# Nanobody substitutions against a Stephania pentatricopeptide repeat-containing protein

The target is a pentatricopeptide repeat-containing protein from Stephania, or possibly one domain of it.

Target sequence: MIGGLAQHGHGREALNMFNHMLKEGVSPNHVALVSVLCACNHAGLVTEAKQYFSSMEESFGVEPKQEHYACMIDLLGRAGRLDEAMELVDNMPFEVTAPVWGCPPWCLKNS

Starting nanobody: QVQLVETGGGLVQPGGSLKLSCAASGSVSSIYQAGWYRQAPGKQRELVATMIGIIVVESEDSVKGRFTISRDNAKNTVYLQMNSLKPEDTAVYYCNARISRYDYEQYWGQGTQVTVSS

Predicted complex (target, then binder):
């Protein structure tokens, strides 16, 4: 991957835009939260992702859906935090399907 | 109605630490956005740190690494841990909050004095 934008540009842009949204007092929606979790996933930012995920329902009023859980589980798994990943799997409030394991297609660089 | 009450201010020597608390009471189920501001004599009120939920959104450069904003949602309380205090940190510290992401009304506490002197 050549060039800064092609490597981490989209992920960095999503994180910057999300932070700007928060500074402006705008509450993020479902799409913004998928985007920021995906960016954290690609960058390996476990601590930040956990903060955003835990804030979704209580602070932003956005119920975590399959794609949010998938991003978190994938990030934790790839970071070697398997106990935490399995805890999320066990605590999911919905039926698990085979495609939910891993980041949603739009989170993946080649999707 | 929502009331914010700051506590934890006082006199401290340079290099010392203080932890400020801001308790929200009244018709409040949660705090959406919270912040700490300060005003030194003869100066305008300035931002110290803000957070939405548990996410720190902004922190003034001069306090980065020394001050940490945090919160306890169960107690509807916001904190400011101040370490390595300097005389220039002397000010009245105010907490500020928005209670709902749907409501832009801001509530302010009465302020608590922090004095750093040798």
């Amino acid at each position: 991957m050549i060039g800064g934008l092609a490597q981490h540009g989209h992920g960095r842009e999503a994180l910057n835009m999300f932070n700007h949204m928060l500074k402006e007092g705008v509450s993020p929606n479902h799409v913004a939260l998928v985007s920021v979790l995906c960016a954290c996933n690609h960058a390996g930012l476990v601590t930040e992702a956990k903060q955003y995920f835990s804030s979704m329902e209580e602070s932003f009023g956005v119920e975590p859906k399959q794609e949010h859980y998938a991003c978190m589980i994938d990030l934790l798994g790839r970071a070697g935090r398997l106990d935490e990943a399995m805890e999320l799997v066990d605590n999911m409030p919905f039926e698990v399907t085979a495609p939910v394991w891993g980041c949603p297609p739009w989170c993946l660089k080649n999707s | 109605q929502v009331q914010l009450v700051e506590t934890g201010g006082g006199l401290v020597q340079p290099g010392g630490s203080l932890k400020l608390s801001c308790a929200a009471s009244g018709s409040v189920s949660s705090i959406y956005q919270a912040g700490w501001y300060r005003q030194a004599p003869g100066k305008q009120r300035e931002l110290v740190a803000t957070m939405i939920g548990i996410i720190v959104v902004e922190s003034e450069d001069s306090v980065k690494g020394r001050f940490t904003i945090s919160r306890d949602n169960a107690k509807n309380t916001v904190y400011l841990q101040m370490n390595s205090l300097k005389p220039e940190d002397t000010a009245v510290y105010y907490c500020n909050a928005r209670i709902s992401r749907y409501d832009y009304e801001q509530y302010w506490g009465q302020g608590t004095q922090v004095t750093v002197s040798s």

All structures and outcomes here are computed predictions that no measurement has verified.

## Ile52 to Glu

Binder Ile52 to Glu is predicted to do worse than the baseline, the best design so far, which changes only when a variant beats it. In CDR2, Ile52 rests against target Leu22 and Phe60, whereas the variant has no reliable pose. A charge probably suits this nonpolar patch poorly.

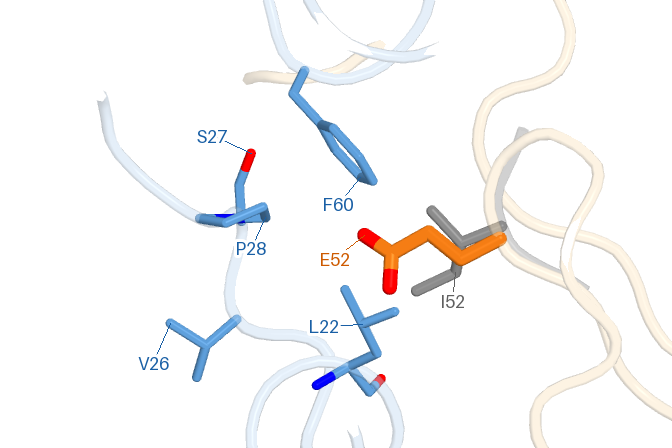
Ile52 to Glu on the earlier pose, with the old side chain gray, the new one orange and target residues, including Leu22 and Phe60, blue. In every panel, a dashed line is a polar contact in that particular model; the description keeps to bonds found in a majority of the models.

## Ile54 to Thr and Val57 to Ile

The bottom line on Ile54 to Thr with Val57 to Ile is poorer predicted binding. In the baseline's CDR2, Ile54 contacts target Gln51, and Val57 contacts target Leu22 and Lys23. The variant cannot be placed confidently, and the two effects are not separable here.

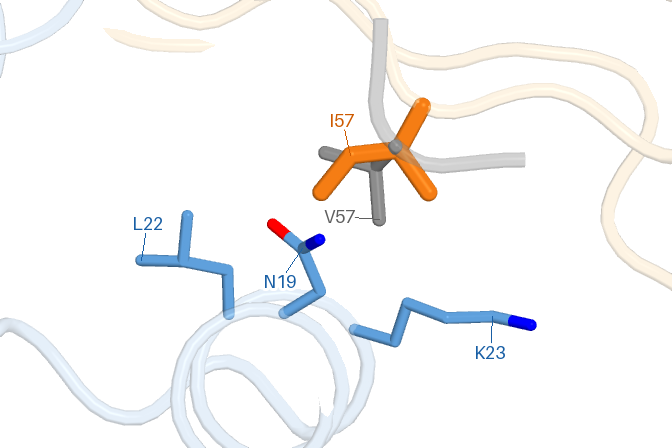
Val57 to Ile beside target Asn19, Leu22 and Lys23.

## Tyr104 to Thr

Tyr104 to Thr is expected to make the binder less potent at binding than the baseline. This CDR3 tyrosine only grazes target Gly25, so its contacts do not explain the loss.

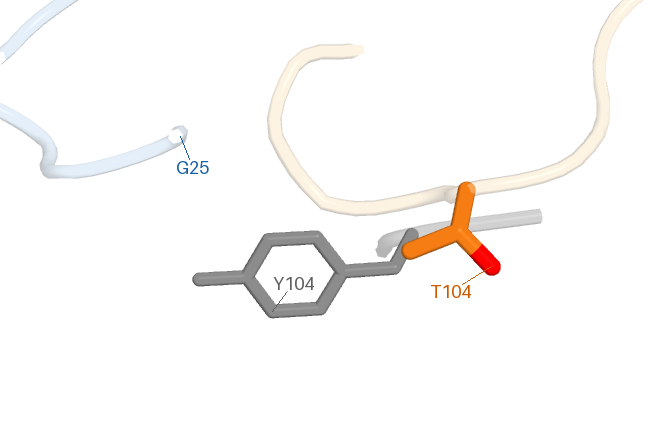
Tyr104 to Thr near target Gly25.

## Ile55 to Thr and Val57 to Asn

For Ile55 to Thr with Val57 to Asn, modelled binding is lower. Together the original CDR2 side chains cover target Leu22, Lys23, Tyr52 and Phe60. The variant's pose is uncertain, but polar replacements plausibly match this largely hydrophobic surface less well.

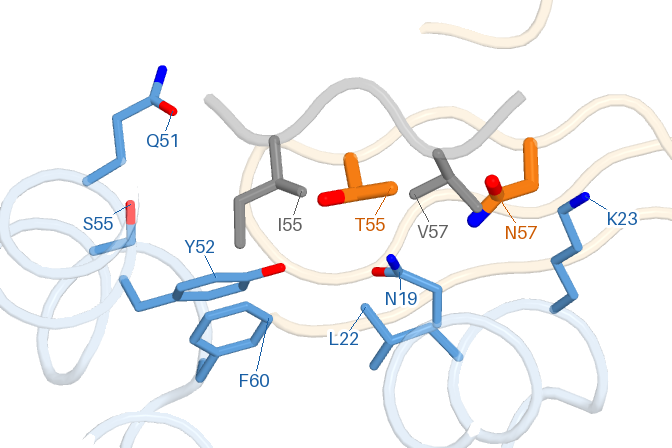
Ile55 to Thr and Val57 to Asn with target Leu22, Lys23, Tyr52 and Phe60.

## Ile55 to Phe

The Ile55 to Phe variant shows a loss in computed affinity. Binder Ile55 lies against target Tyr52 and Phe60, and phenylalanine yields no dependable pose. Hydrophobic character alone is apparently not enough here.

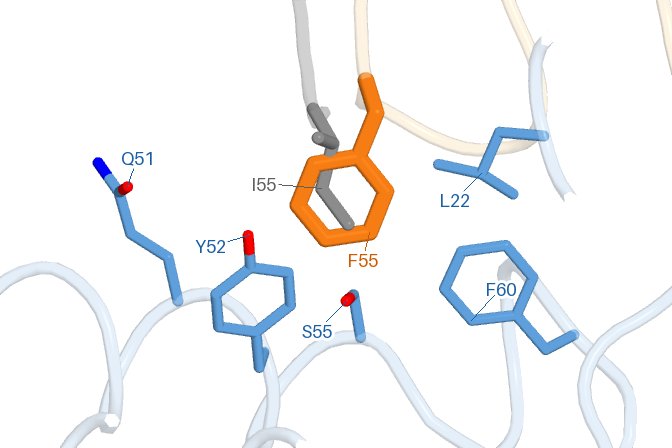
Ile55 to Phe among target Leu22, Tyr52 and Phe60.

## Ile54 to Gly

Given Ile54 to Gly, the binder is predicted to bind better, and this variant becomes the baseline. Position 54 gives up its packing against target Gln51 and only brushes target Ser55 and Ser59, but binder Gly53 gains backbone hydrogen bonds to both serines. Binder Ile52 also trades target Phe60 for Lys23. Glycine may let CDR2 bend in a way that isoleucine resists.

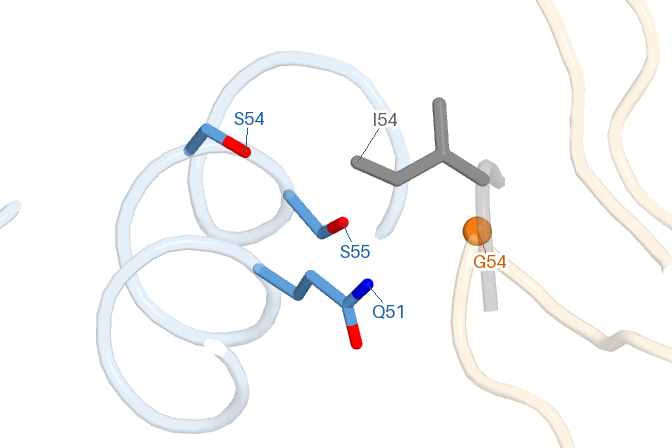
Ile54 to Gly near target Gln51, Ser54 and Ser55.

## Ile55 to Tyr and Ser100 to Asp

Against the baseline, Ile55 to Tyr with Ser100 to Asp is predicted to be far worse. Binder Ile55 now touches target Leu22, Gln51, Tyr52 and Phe60, while Ser100 in CDR3 has no consistent partner. Without a credible pose for the variant, the cause stays open.

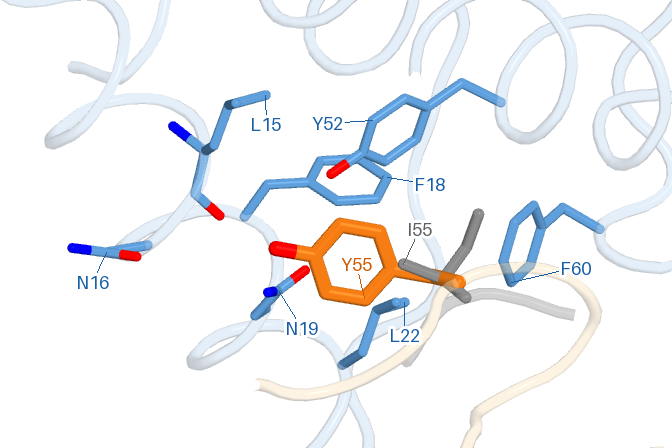
Ile55 to Tyr on the earlier pose, with target Leu22, Tyr52 and Phe60.

## Ala34 to Ser and Ile55 to Tyr

The net result of Ala34 to Ser with Ile55 to Tyr is improved predicted binding, and both join the baseline. Binder Tyr55 keeps the isoleucine's partners, adds packing against target Ser55 and makes a backbone hydrogen bond to target Ser59. Position 34, in CDR1, has no stable target contact before or after.

The pose also shifts. Binder Gln33 now hydrogen-bonds to the backbone of target Leu22, and framework Leu47 meets target Lys23. Binder Ile52 leaves that lysine and gains a backbone hydrogen bond to target Ser59, while binder Gly53 loses its serine bonds. The credit belongs to the pair, though the result suggests that Asp100 hurts the previous variant or that Tyr55 needs Ser34.

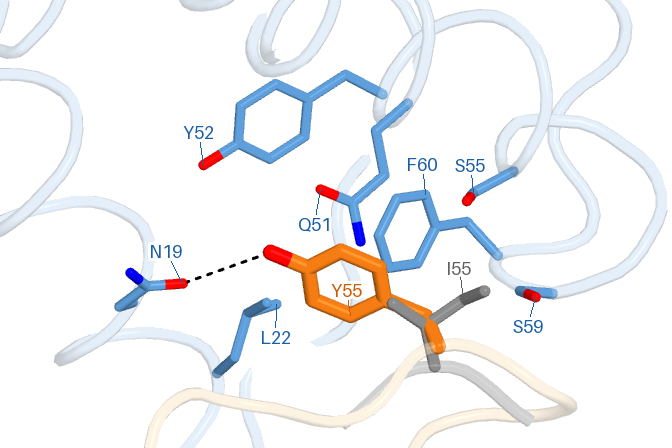
Ile55 to Tyr, with the old binder laid onto the new pose, near target Tyr52, Ser55, Ser59 and Phe60.

## Gly53 to Ala and Arg101 to Asn

Gly53 to Ala with Arg101 to Asn is expected to leave binding far weaker than the baseline's. Binder Gly53 skims target Ser59. Arg101, in CDR3, makes a backbone hydrogen bond to target Ser27, bonds to the backbones of target Pro28 and Phe60, and lies against target Gly61. No clear pose emerges. Asparagine may be too short for this network, although the alanine could also contribute.

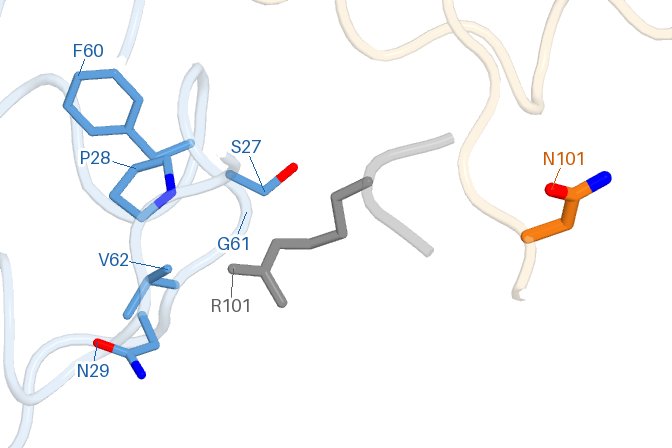
Arg101 to Asn on the earlier pose, with target Ser27, Pro28, Phe60 and Gly61.

## Arg101 to Tyr

For Arg101 to Tyr, predicted binding is much lower. The variant's placement is uncertain, but a rigid phenol probably cannot reproduce arginine's hydrogen bonds to the target backbone at Pro28 and Phe60.

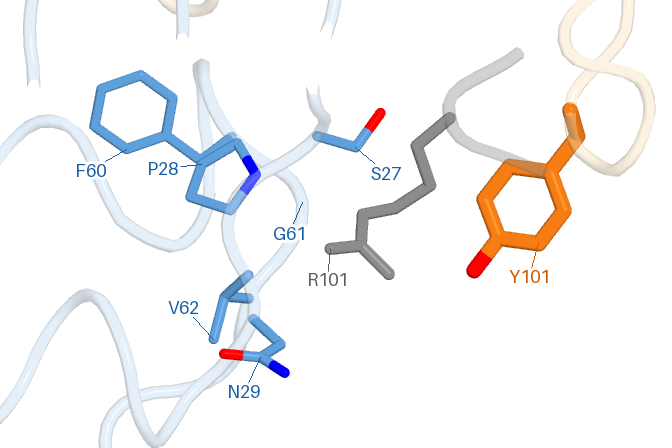
Arg101 to Tyr on the earlier pose, with target Pro28 and Phe60.

## Tyr32 to Glu

The Tyr32 to Glu variant shows a large loss in computed affinity. In CDR1, Tyr32 packs against target Ser27 and Phe60 and hydrogen-bonds to the latter's backbone. Glutamate gives no trustworthy pose, perhaps because it offers neither a ring nor a hydroxyl donor.

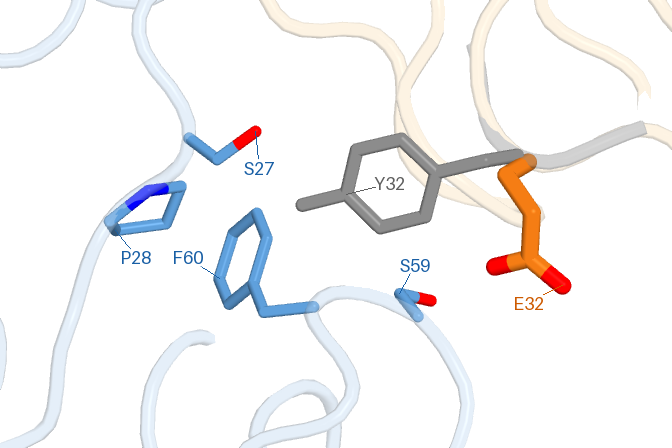
Tyr32 to Glu on the earlier pose, with target Ser27 and Phe60.

## Tyr55 to Leu

Given Tyr55 to Leu, the binder is expected to bind far worse. The tyrosine spans target Leu22, Gln51, Tyr52, Ser55 and Phe60, and the variant finds no convincing pose. Since phenylalanine also loses, albeit on an earlier baseline, both ring and hydroxyl may matter on this partly polar surface.

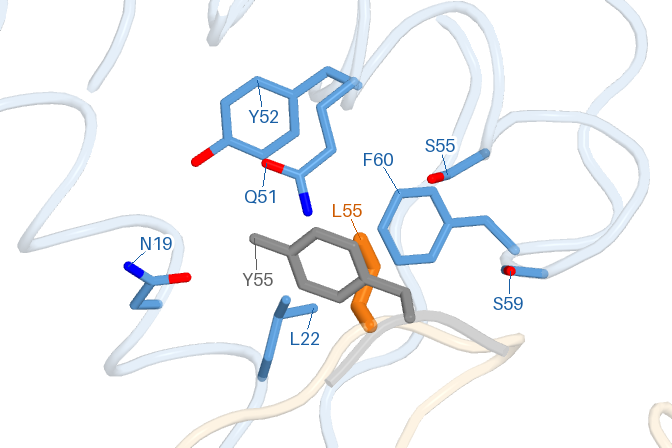
Tyr55 to Leu on the earlier pose, with target Leu22, Tyr52 and Phe60.

## Val57 to Ile

Compared with the baseline, Val57 to Ile is predicted to be far worse. Isoleucine still contacts target Leu22 and Lys23, but the salt bridge from binder framework Glu60 to that lysine disappears. The extra carbon may disturb the lysine's position.

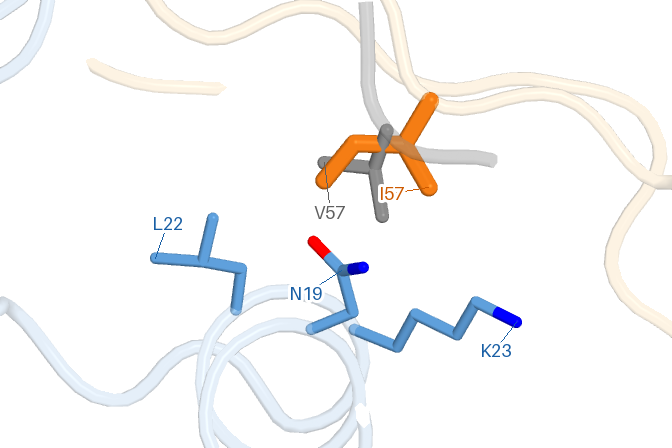
Val57 to Ile beside target Asn19, Leu22 and Lys23.

## Gly54 to Asn

The bottom line on Gly54 to Asn is greatly improved predicted binding, making this the baseline. Both residues form a backbone hydrogen bond to target Ser59. Elsewhere, binder Tyr104 gains a hydrogen bond to the backbone of target Ser27, and binder Ile52 loses its bond to target Ser59.

These changes hardly explain so large a gain. Asparagine, like glycine, tolerates turn conformations that isoleucine and threonine disfavor, so it may preserve the loop's bend while reducing its flexibility.

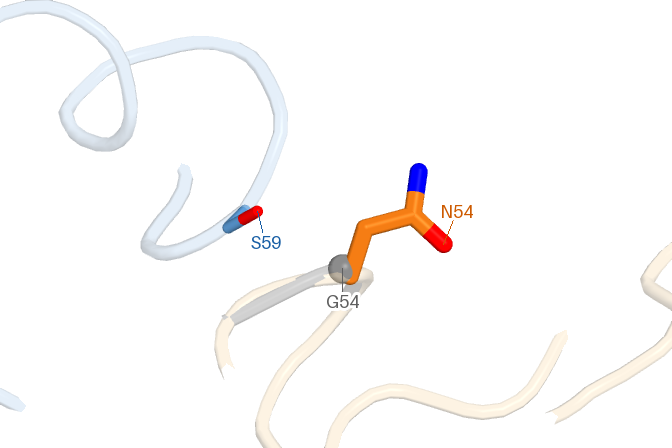
Gly54 to Asn next to target Ser59.

## Gly53 to Arg

Gly53 to Arg is expected to make the binder much less potent at binding than the baseline. The glycine makes only glancing contact with target Ser59, and the variant has no well-defined pose. The loop may need glycine's flexibility or lack room for arginine.

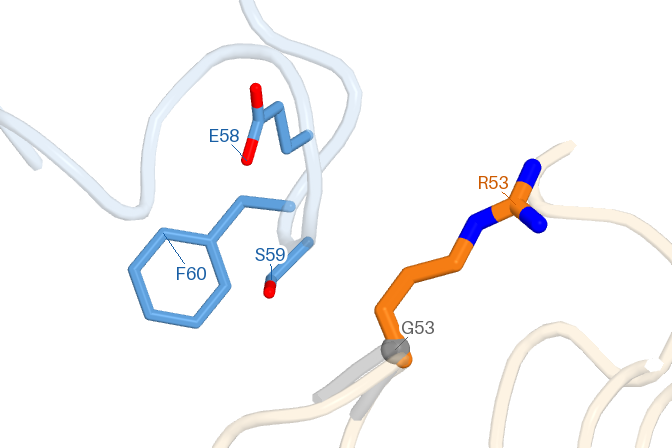
Gly53 to Arg on the earlier pose, with target Glu58, Ser59 and Phe60.

## Ile52 to Leu

For Ile52 to Leu, modelled binding is sharply lower. Isoleucine sits against target Leu22 and Phe60, while the variant cannot be positioned reliably. The side chains share size and nonpolar character, so branching probably matters.

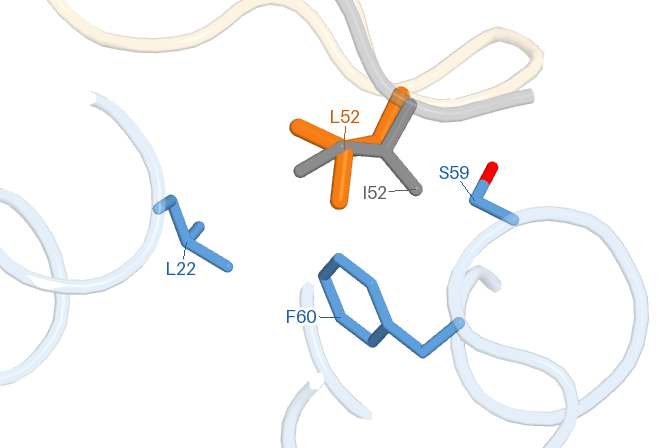
Ile52 to Leu near target Leu22, Ser59 and Phe60.

## Arg101 to Ser and Tyr104 to Gln

The variant combining Arg101 to Ser and Tyr104 to Gln shows a large loss in predicted affinity. Both positions lose their hydrogen bonds, with serine scarcely reaching target Ser27 and glutamine just grazing target Gly25. Binder Tyr32 also stops packing against target Ser27. The shorter side chains seem unable to anchor CDR3, though their shares are unknown.

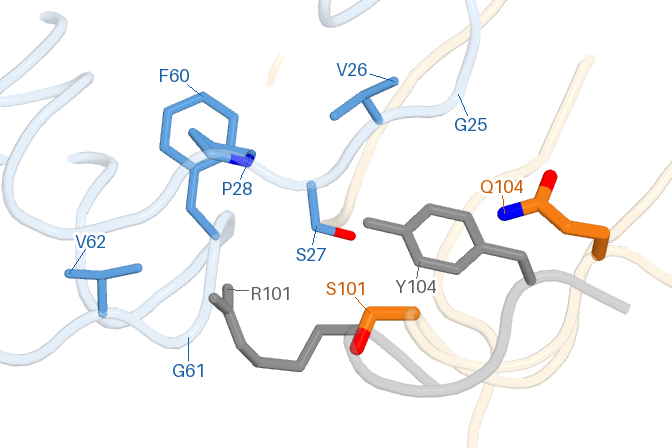
Arg101 to Ser and Tyr104 to Gln with target Gly25, Ser27, Pro28 and Phe60.

## Val57 to Ile and Glu58 to Gly

Given Val57 to Ile and Glu58 to Gly, the binder is predicted to bind far worse. Both original CDR2 residues engage target Lys23, Val57 through packing and Glu58 through a backbone hydrogen bond. The variant's pose is unresolved. Isoleucine alone is costly on an earlier baseline, so the glycine's role is unclear.

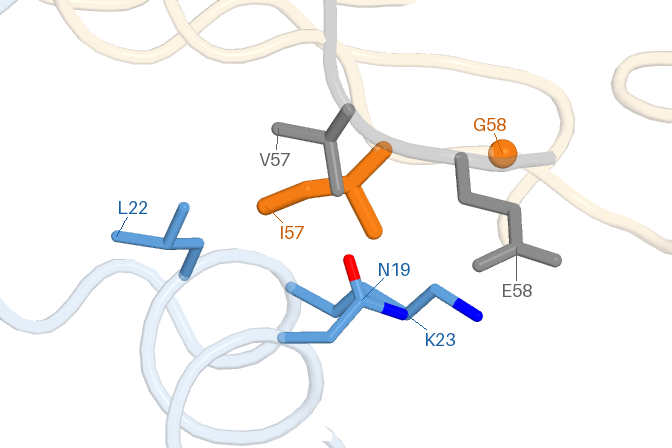
Val57 to Ile and Glu58 to Gly on the earlier pose, with target Leu22 and Lys23.

## The resulting design

The best design carries Ala34 to Ser, Ile54 to Asn (by way of Gly) and Ile55 to Tyr. It is predicted to bind far better than the start, with moderate confidence in its interface.

Final nanobody: QVQLVETGGGLVQPGGSLKLSCAASGSVSSIYQSGWYRQAPGKQRELVATMIGNYVVESEDSVKGRFTISRDNAKNTVYLQMNSLKPEDTAVYYCNARISRYDYEQYWGQGTQVTVSS

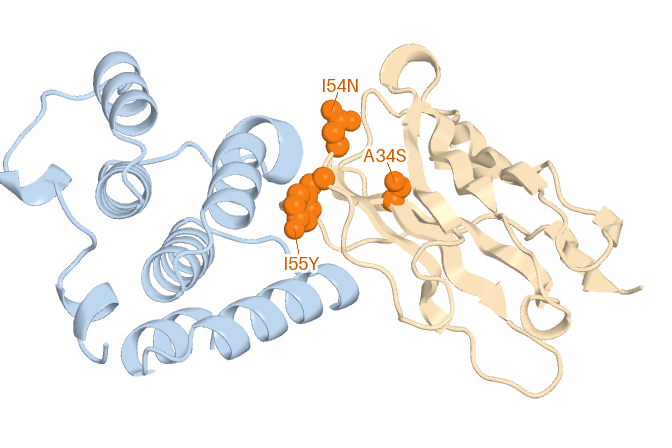
The whole final complex, with the target pale blue, the binder pale orange and the substituted side chains as orange spheres.

## What the predictions favor

Around target Leu22, Lys23 and Phe60, the predictions favor closely fitted nonpolar side chains, Ile52 and Val57, alongside the binder's Tyr55, which arrives with Ser34. The intervening CDR2 residues do best as Gly53 and Asn54. Binder Leu47, Glu58 and Glu60 hold target Lys23 through packing, a backbone hydrogen bond and a salt bridge.

The target backbone from Gly25 to Pro28 and at Phe60 appears to want long hydrogen-bond donors, supplied by binder Tyr32, Arg98, Arg101 and Tyr104.

The predictions argue against acidic residues at binder positions 32 and 52, bulk at 53, beta-branching at 54, and replacing Arg101 or shortening Tyr104. Even conservative swaps, leucine at 52 or isoleucine at 57, carry a large predicted cost.